# Fitting a minibinder to a Blautia WXG100 protein

The target is a WXG100 family type VII secretion target from Blautia, and the sequence used may be one domain of it.

Target sequence: MNAIEFDFRQAKQQAESLDDLASRLESMAANEFRDVMQNLSGHWKGENAVSYFQKGARLENELVRTVKEIHKTAESIRVTAKKVYDAEMYAKRLAEERSFRSGGGSSGGGGSSRSW

Starting binder: MTRKEARKKFEEKLNSSKGLSELDKIIFELVFDKAEKIFNEDDPEDIDLMVLLLDPLFIKHFIKN

Predicted starting complex, target first:
Amino acid sequence: MNAIEFDFRQAKQQAESLDDLASRLESMAANEFRDVMQNLSGHWKGENAVSYFQKGARLENELVRTVKEIHKTAESIRVTAKKVYDAEMYAKRLAEERSFRSGGGSSGGGGSSRSW
Amino acid sequence: MTRKEARKKFEEKLNSSKGLSELDKIIFELVFDKAEKIFNEDDPEDIDLMVLLLDPLFIKHFIKN
């Protein structure tokens, strides 16, 4: 596996790790958090209870939003990594073709001079 | 309790827990950071309510058994 393929594989692994993070966070927010809140709602009353449940609901909403943002980040990583991979593989193939045609020498072109 | 005391409490529990993945640690930090912004960090009674919410959540999610 060349360096370009290794970097692409690593980026995909990072995106997978982010999706795993989002899935665990979603389970907490959708299931465990709600269970904790429901268990208390029948046994606790008063001003502190109202504040607790209002802030708990806000926290749940923030966690759900965060799950979506993490999934979007994972997808952005995948899209960007693919674009970079494709561009680098194309550039590598082009460079190999030029090196082959010029006998593999180190002479390269740039600007108005071919000796640079 | 103060915000710093609450954070230290959960960090010590997290560091003493066996078998937690790096993802588990990241999840805790995300949840705690979000909670701090919602509960009034300058009000120790409000931080007590935050701990009341987070304690059973920590046990339920991070403690295996």

The 65-residue binder lays its second and third helices against a mostly helical surface. Helix 2 runs from target Leu21 to Leu59 and Leu63, while helix 3 covers target Met28, Phe33, Val36, Trp44 and Tyr52. Binder Asp24, Lys34, Asp46 and Lys60 form salt bridges with target Arg24, Glu62, Lys55 and Asp35, respectively.

Nothing here was measured: every structure and binding effect comes from computation. Each variant edits the incumbent, the best design so far.

## 1. Ile26→Tyr, Lys34→Gln

Binder Ile26 touches target Leu21, and Lys34 pairs with target Glu62. With these edits installed, the model expects an inferior binder. Tyr26 keeps its contact, while Gln34 trades the salt bridge for target Leu63. Either the lost charge or the bulkier ring could be responsible.

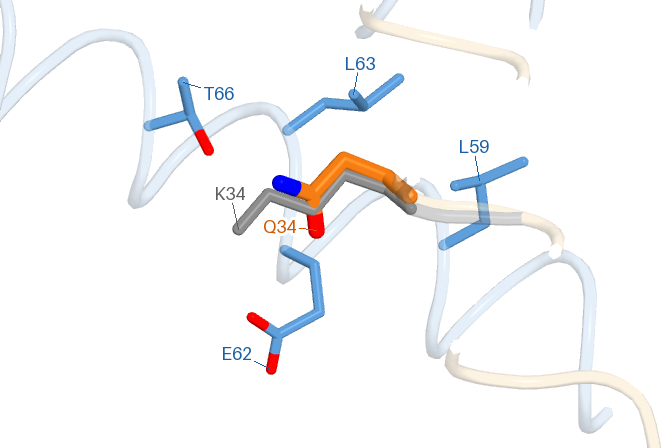
Lys34→Gln near target Glu62 and Leu63, with the old side chain gray, the new one orange and target residues blue. Throughout, dashed lines are the polar contacts of just the one model drawn; only those that persist from model to model count as bonds in the text.

## 2. Phe39→Tyr, Leu52→Phe

Binder Phe39 rests on target Lys55, and Leu52 on target Trp44 and Tyr52. The predicted affinity roughly equals that of the incumbent, which stays. Both replacements keep those contacts and Phe52 adds target Leu40, so these positions seem to tolerate larger rings.

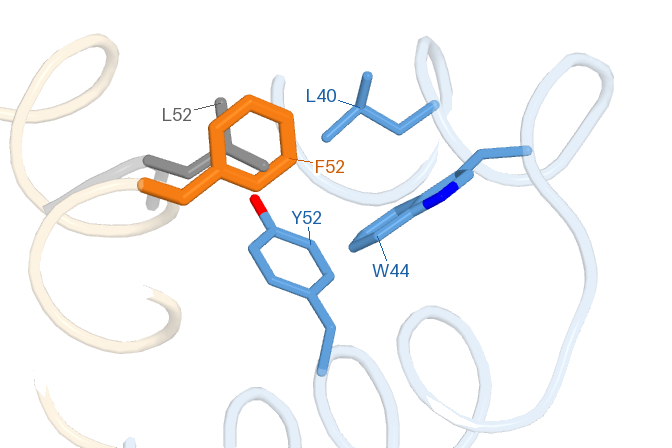
Leu52→Phe with target Leu40, Trp44 and Tyr52.

## 3. Ile27→Met, Leu49→Ala, Leu53→Ile

Binder Ile27 touches target Leu21, Arg24 and Met28; Leu49 meets target Trp44; Leu53 meets target Phe33 and Tyr52. The calculation suggests better binding, making this the incumbent.

Met27 exchanges target Met28 for Leu25, and Ala49 adds target Tyr52. Ile53 now sits among target Phe33, Met37, Leu40 and Trp44. Trimming position 49 may let helix 3 settle into this hydrophobic patch, though no edit is isolated.

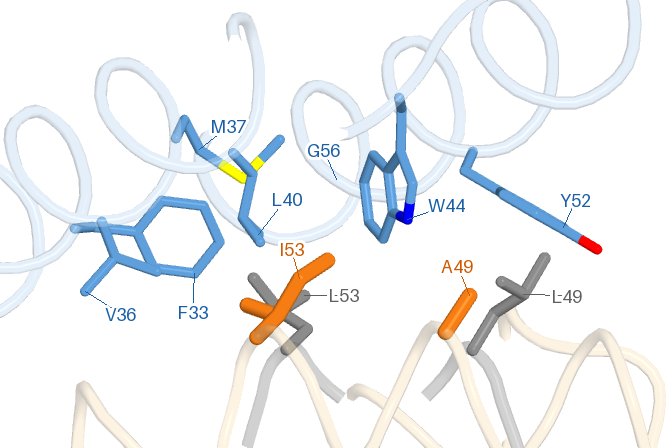
Leu53→Ile and Leu49→Ala with target Phe33, Met37, Trp44 and Tyr52.

## 4. Phe39→Lys, Ile53→Ser

Binder Phe39 covers target Lys55, and Ile53 occupies the patch around target Phe33. Once edited, the binder is predicted to grip far more loosely. Lys39 finds no lasting partner, and Ser53 retains only target Tyr52, with a backbone hydrogen bond. Lost hydrophobic burial and repulsion between the lysines are both likely costs.

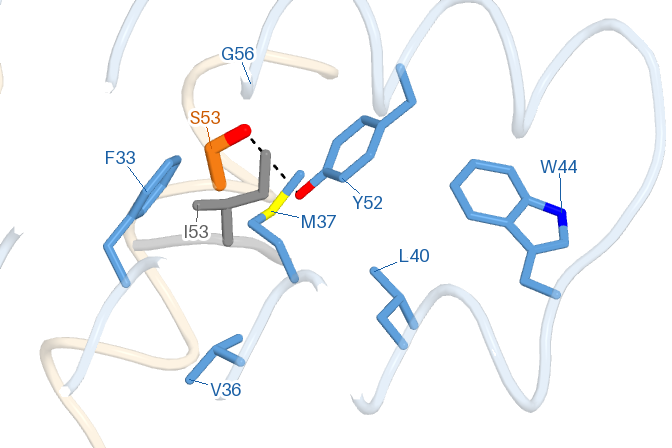
Ile53→Ser with target Phe33, Met37 and Tyr52.

## 5. Ala49→Leu, Ile53→Phe

Binder Ala49 and Ile53 both touch target Trp44. The modelled interface after these edits is much less stable. Leu49 keeps alanine's partners, but Phe53 loses target Leu40 and Trp44 while gaining Tyr52. Enlarging both neighbours probably crowds the patch.

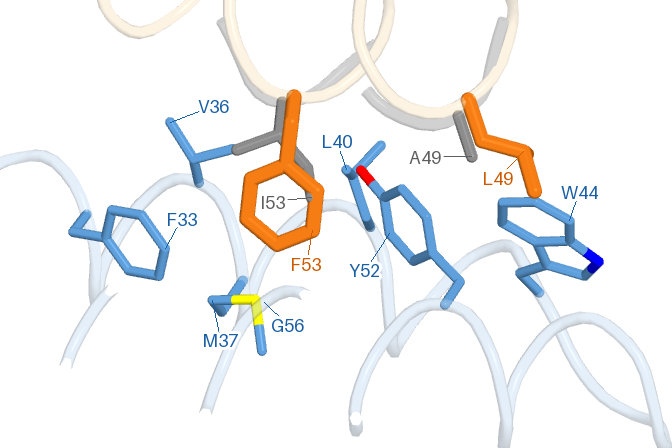
Ile53→Phe and Ala49→Leu with target Leu40, Trp44 and Tyr52.

## 6. Met27→Val, Leu30→Ile, Asn40→Asp

Binder Met27 contacts target Leu21, Arg24 and Leu25; Leu30 meets target Thr66; Asn40 grazes target Lys55. Relative to the incumbent, which remains, the predicted association is essentially unaltered. Val27 swaps target Leu21 for Met28, Ile30 picks up that leucine, and Asp40 stays peripheral. The hydrophobic coverage appears merely redistributed.

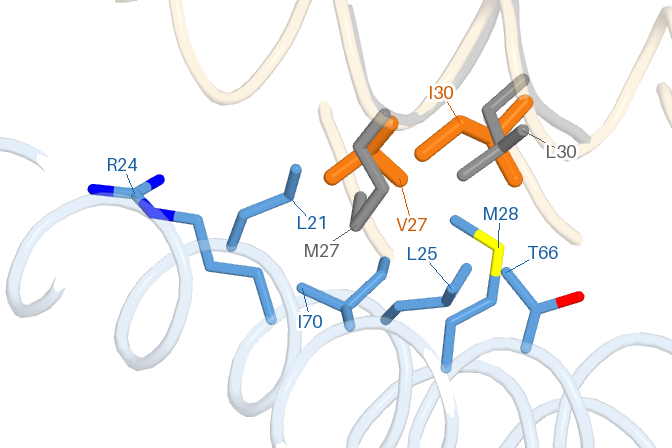
Met27→Val and Leu30→Ile with target Leu21, Leu25 and Met28.

## 7. Lys34→Ala, Leu52→His

Binder Lys34 bridges to target Glu62 and touches Leu63 and Thr66 there; binder Leu52 meets target Trp44. These edits should give an equivalent binder by prediction, so the incumbent stays. His52 keeps the tryptophan contact, and Ala34 touches only target Glu62. Binder Lys37 takes over the salt bridge, which may compensate.

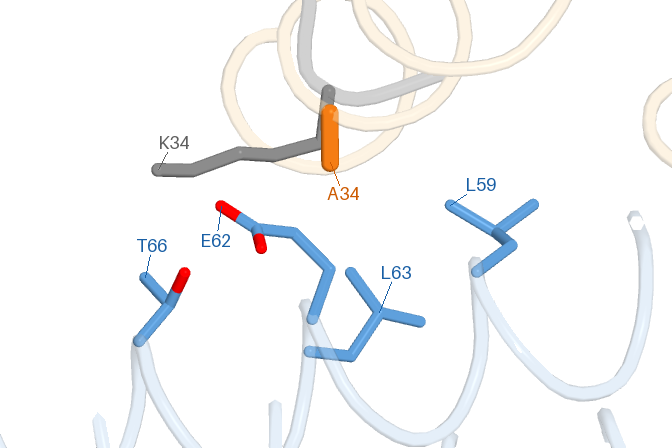
Lys34→Ala with target Glu62, Leu63 and Thr66.

## 8. Asp24→Trp, Ile38→Thr

Binder Asp24 pairs with target Arg24, and Ile38 lies across target Lys55, Arg58 and Leu59. The computed affinity trails the incumbent's. The partners are unchanged, but Trp24 cannot form a salt bridge and Thr38 offers less nonpolar surface; either could matter.

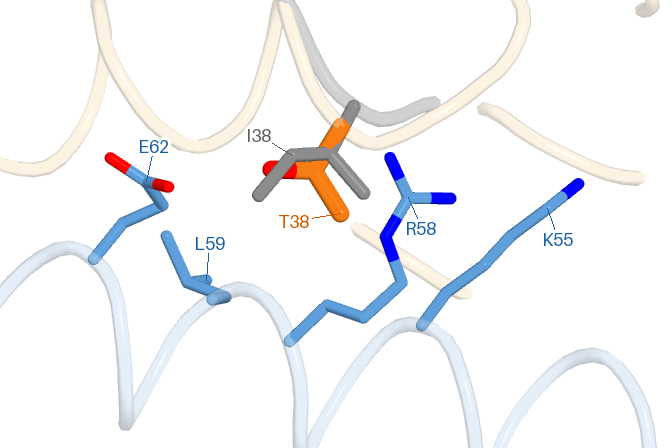
Ile38→Thr with target Lys55, Arg58 and Leu59.

## 9. Leu30→Ile, Ile63→Glu

Binder Leu30 touches target Thr66, while Ile63, in a loop, has no regular partner. Modelling suggests better binding, and this becomes the incumbent. Ile30 turns to target Leu21, and Glu63 stays off the interface. Since Ile30 also appeared in the neutral variant 6, the contacts do not clearly explain the gain.

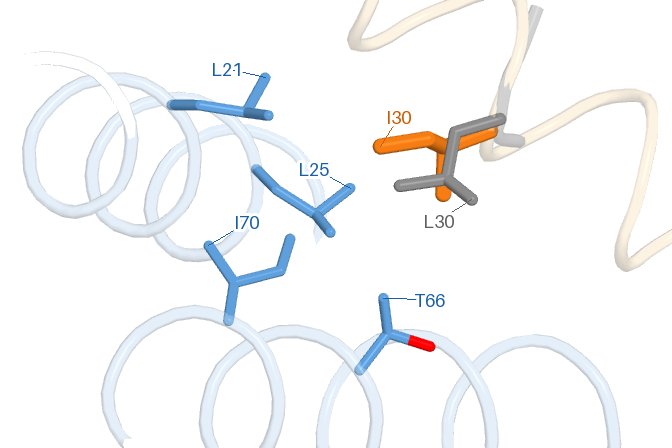
Leu30→Ile with target Leu21 and Thr66.

## 10. Leu23→Val, Ala35→Asn

Binder Leu23 rests on target Asp20 and Arg24, and Ala35 on target Leu59. The edited binder is expected to hold on far more loosely. Val23 exchanges target Asp20 for Leu21, and Asn35 still faces target Leu59. A larger, polar group may fit poorly there, although the shortened residue 23 could contribute.

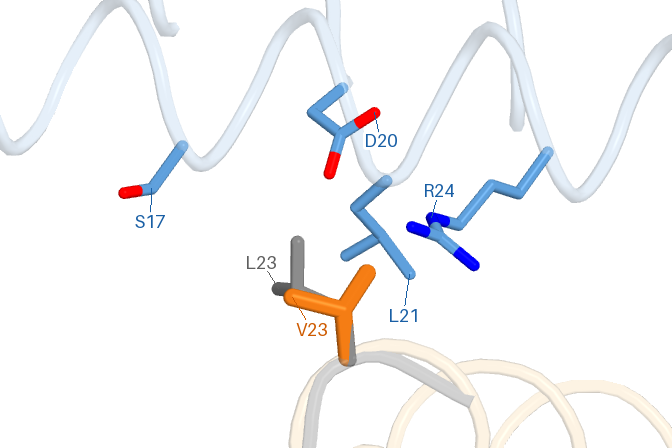
Leu23→Val with target Asp20, Leu21 and Arg24.

## 11. Ser21→Tyr, Ile53→Phe

Binder Ser21 hydrogen-bonds to target Arg24, and Ile53 contacts target Phe33, Met37 and Trp44. The resulting interface is modelled as less stable. Tyr21 loses the hydrogen bond, while Phe53 spreads to target Leu40, Tyr52, Phe53 and Gly56. Touching more need not mean fitting better: as in variant 5, the ring may be too large.

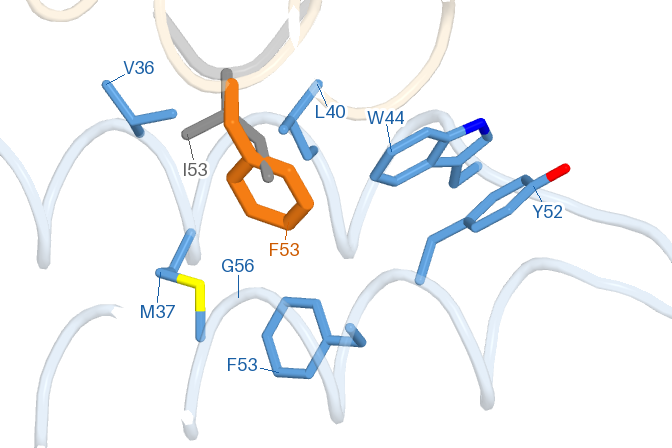
Ile53→Phe with target Met37, Trp44, Tyr52 and Gly56.

## 12. Leu57→His, His61→Lys

Binder Leu57 nestles against target Met28, Glu32 and Phe33, while His61 brushes that glutamate. These edits weaken the predicted association. His57 has no persistent contact, and Lys61 gains no salt bridge. Vacating leucine's largely hydrophobic site is the likelier cost.

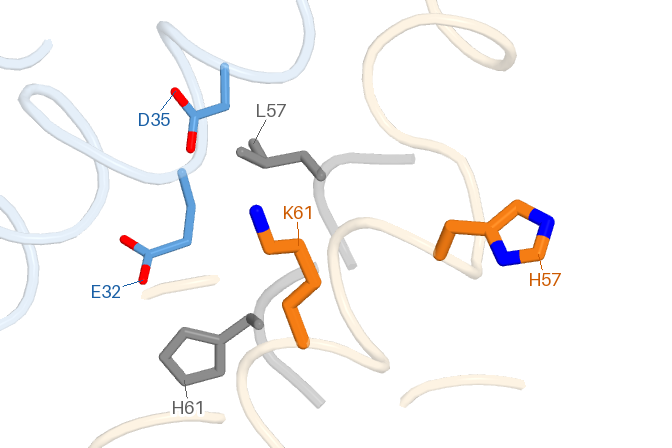
Leu57→His and His61→Lys near target Glu32 and Asp35, with the old binder superposed on the new pose.

## 13. Ile26→Asp, Ala35→Leu, Phe39→Lys

Binder Ile26, Ala35 and Phe39 touch target Leu21, Leu59 and Lys55, respectively. With all three replaced, the prediction is a far inferior binder. Asp26 hardly reaches its leucine, and Lys39 again disengages. Leu35 keeps its contact, but may be too bulky despite being nonpolar.

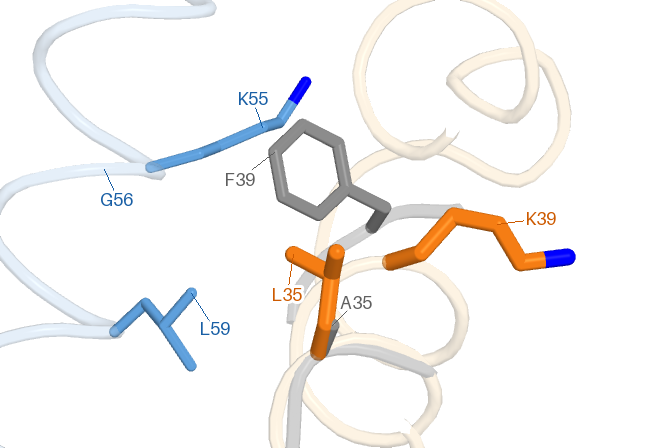
Ala35→Leu and Phe39→Lys with target Lys55 and Leu59.

## 14. Ser21→Pro, Ala35→Glu, Lys60→His

Binder Ser21 bonds to target Arg24, Ala35 meets target Leu59, and Lys60 spans target Glu32, Asp35 and Val36. The expected affinity falls below the incumbent's. Pro21 touches the arginine without hydrogen bonding, Glu35 puts charge against the leucine, and His60 keeps only target Glu32. Each is a plausible cost.

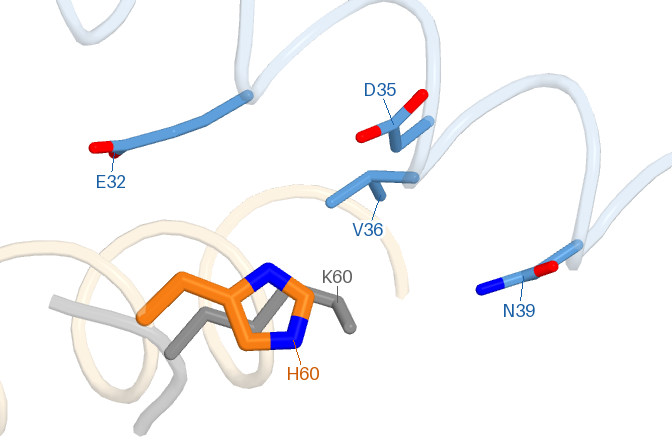
Lys60→His with target Glu32, Asp35 and Val36.

## 15. Leu23→Phe, Leu57→Ile

Binder Leu23 contacts target Asp20 and Arg24; Leu57 contacts target Met28, Glu32 and Phe33. The calculation points to poorer binding. Phe23 adds target Ser17 and Leu21, but binder Asp24 loses its salt bridge. Ile57 trades target Glu32 for Val36. Both edits remain hydrophobic, so shape is probably the issue.

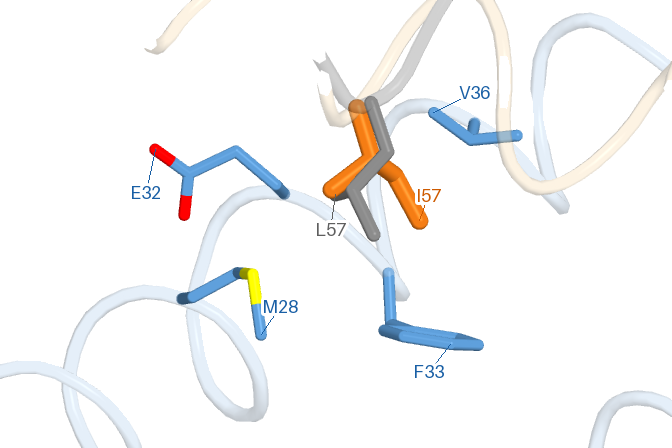
Leu57→Ile with target Met28, Glu32, Phe33 and Val36.

## 16. Pro56→Gln, His61→Leu

Binder Pro56 sits on target Val36, and His61 only skims target Glu32. Once these edits are made, the binder is predicted to grip more tightly, becoming the incumbent.

Gln56 keeps the valine contact, Leu61 lies against target Met28 and Glu32, and binder Leu52 gains target Leu40 and His43. Leucine probably extends the hydrophobic surface, while removing proline may relax helix 3; their shares cannot be separated.

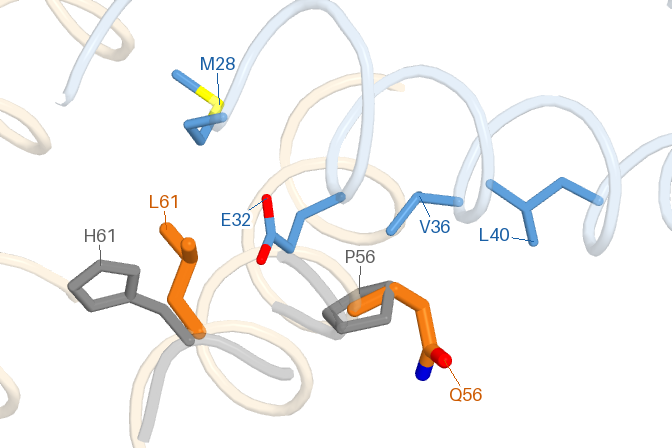
His61→Leu and Pro56→Gln with target Met28, Glu32 and Val36.

## 17. Asp24→Ser, Leu57→Arg

Binder Asp24 pairs with target Arg24, and Leu57 contacts target Met28, Glu32, Phe33 and Val36. The computed interface is now far less stable. Ser24 offers just a hydrogen bond, Arg57 only grazes leucine's site, and binder Lys60 loses its bridge to target Asp35. Charge seems ill suited to position 57, even beside a glutamate.

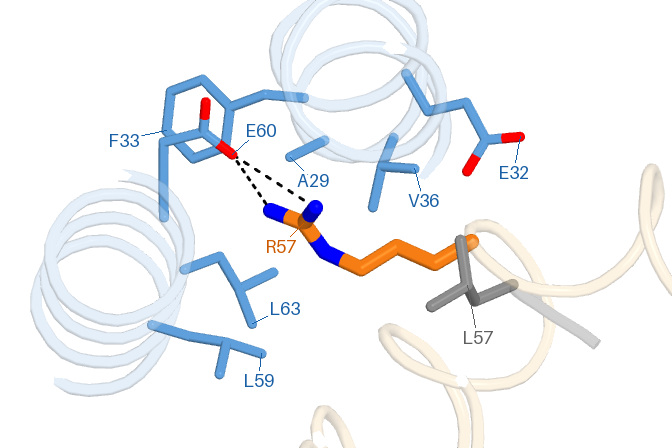
Leu57→Arg with target Glu32, Phe33 and Val36.

## 18. Ile30→Ser, Val31→Ala

Binder Ile30 and Val31 touch target Leu21 and Leu63, respectively. Relative to the incumbent, the modelled association weakens. Both smaller residues scarcely reach the target, probably leaving the helix 2 interface underfilled.

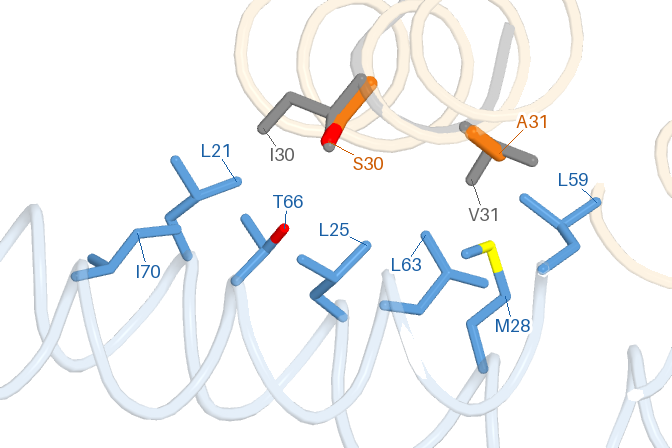
Val31→Ala and Ile30→Ser with target Leu21, Leu25 and Leu63.

## What the target wants

The best design is variant 16, carrying Ile27→Met, Leu49→Ala, Leu53→Ile, Leu30→Ile, Ile63→Glu, Pro56→Gln and His61→Leu. It is predicted to bind far better than the start, with a confidently modelled interface.

Final binder: MTRKEARKKFEEKLNSSKGLSELDKIMFEIVFDKAEKIFNEDDPEDIDAMVLILDQLFIKLFEKN

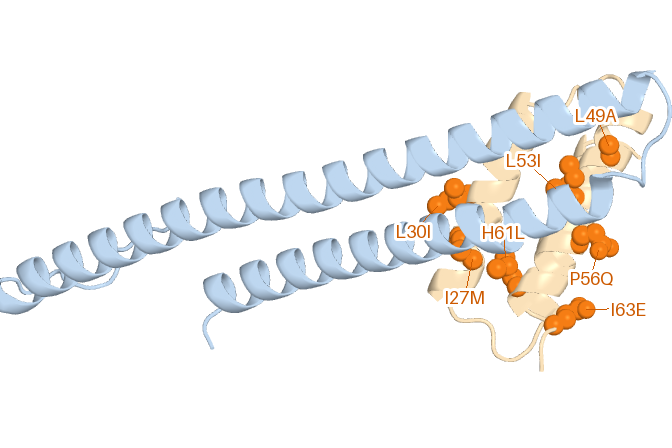
The final complex, with the target pale blue, the binder pale orange and side chains that differ from the start as orange spheres.

The predictions favor closely fitted aliphatic side chains, though every variant combined edits, so individual preferences remain inferences. On binder helix 3, they favor Ala49 and Ile53 around target Trp44, and Leu57 and Leu61 around target Met28. On helix 2, Leu23, Ile26 and Ile30 cover target Leu21, while Val31, a small Ala35 and Ile38 cover target Leu59 and Leu63. An aromatic at binder position 39 and Asp46 suit target Lys55, and binder Asp24 and Lys60 suit target Arg24 and Asp35. Binder positions 27 and 52 appear more forgiving.

The predictions disfavor serine or phenylalanine at binder position 53, polar or charged residues at 57, lysine at 39, enlarging 35, and shrinking 30 and 31 together.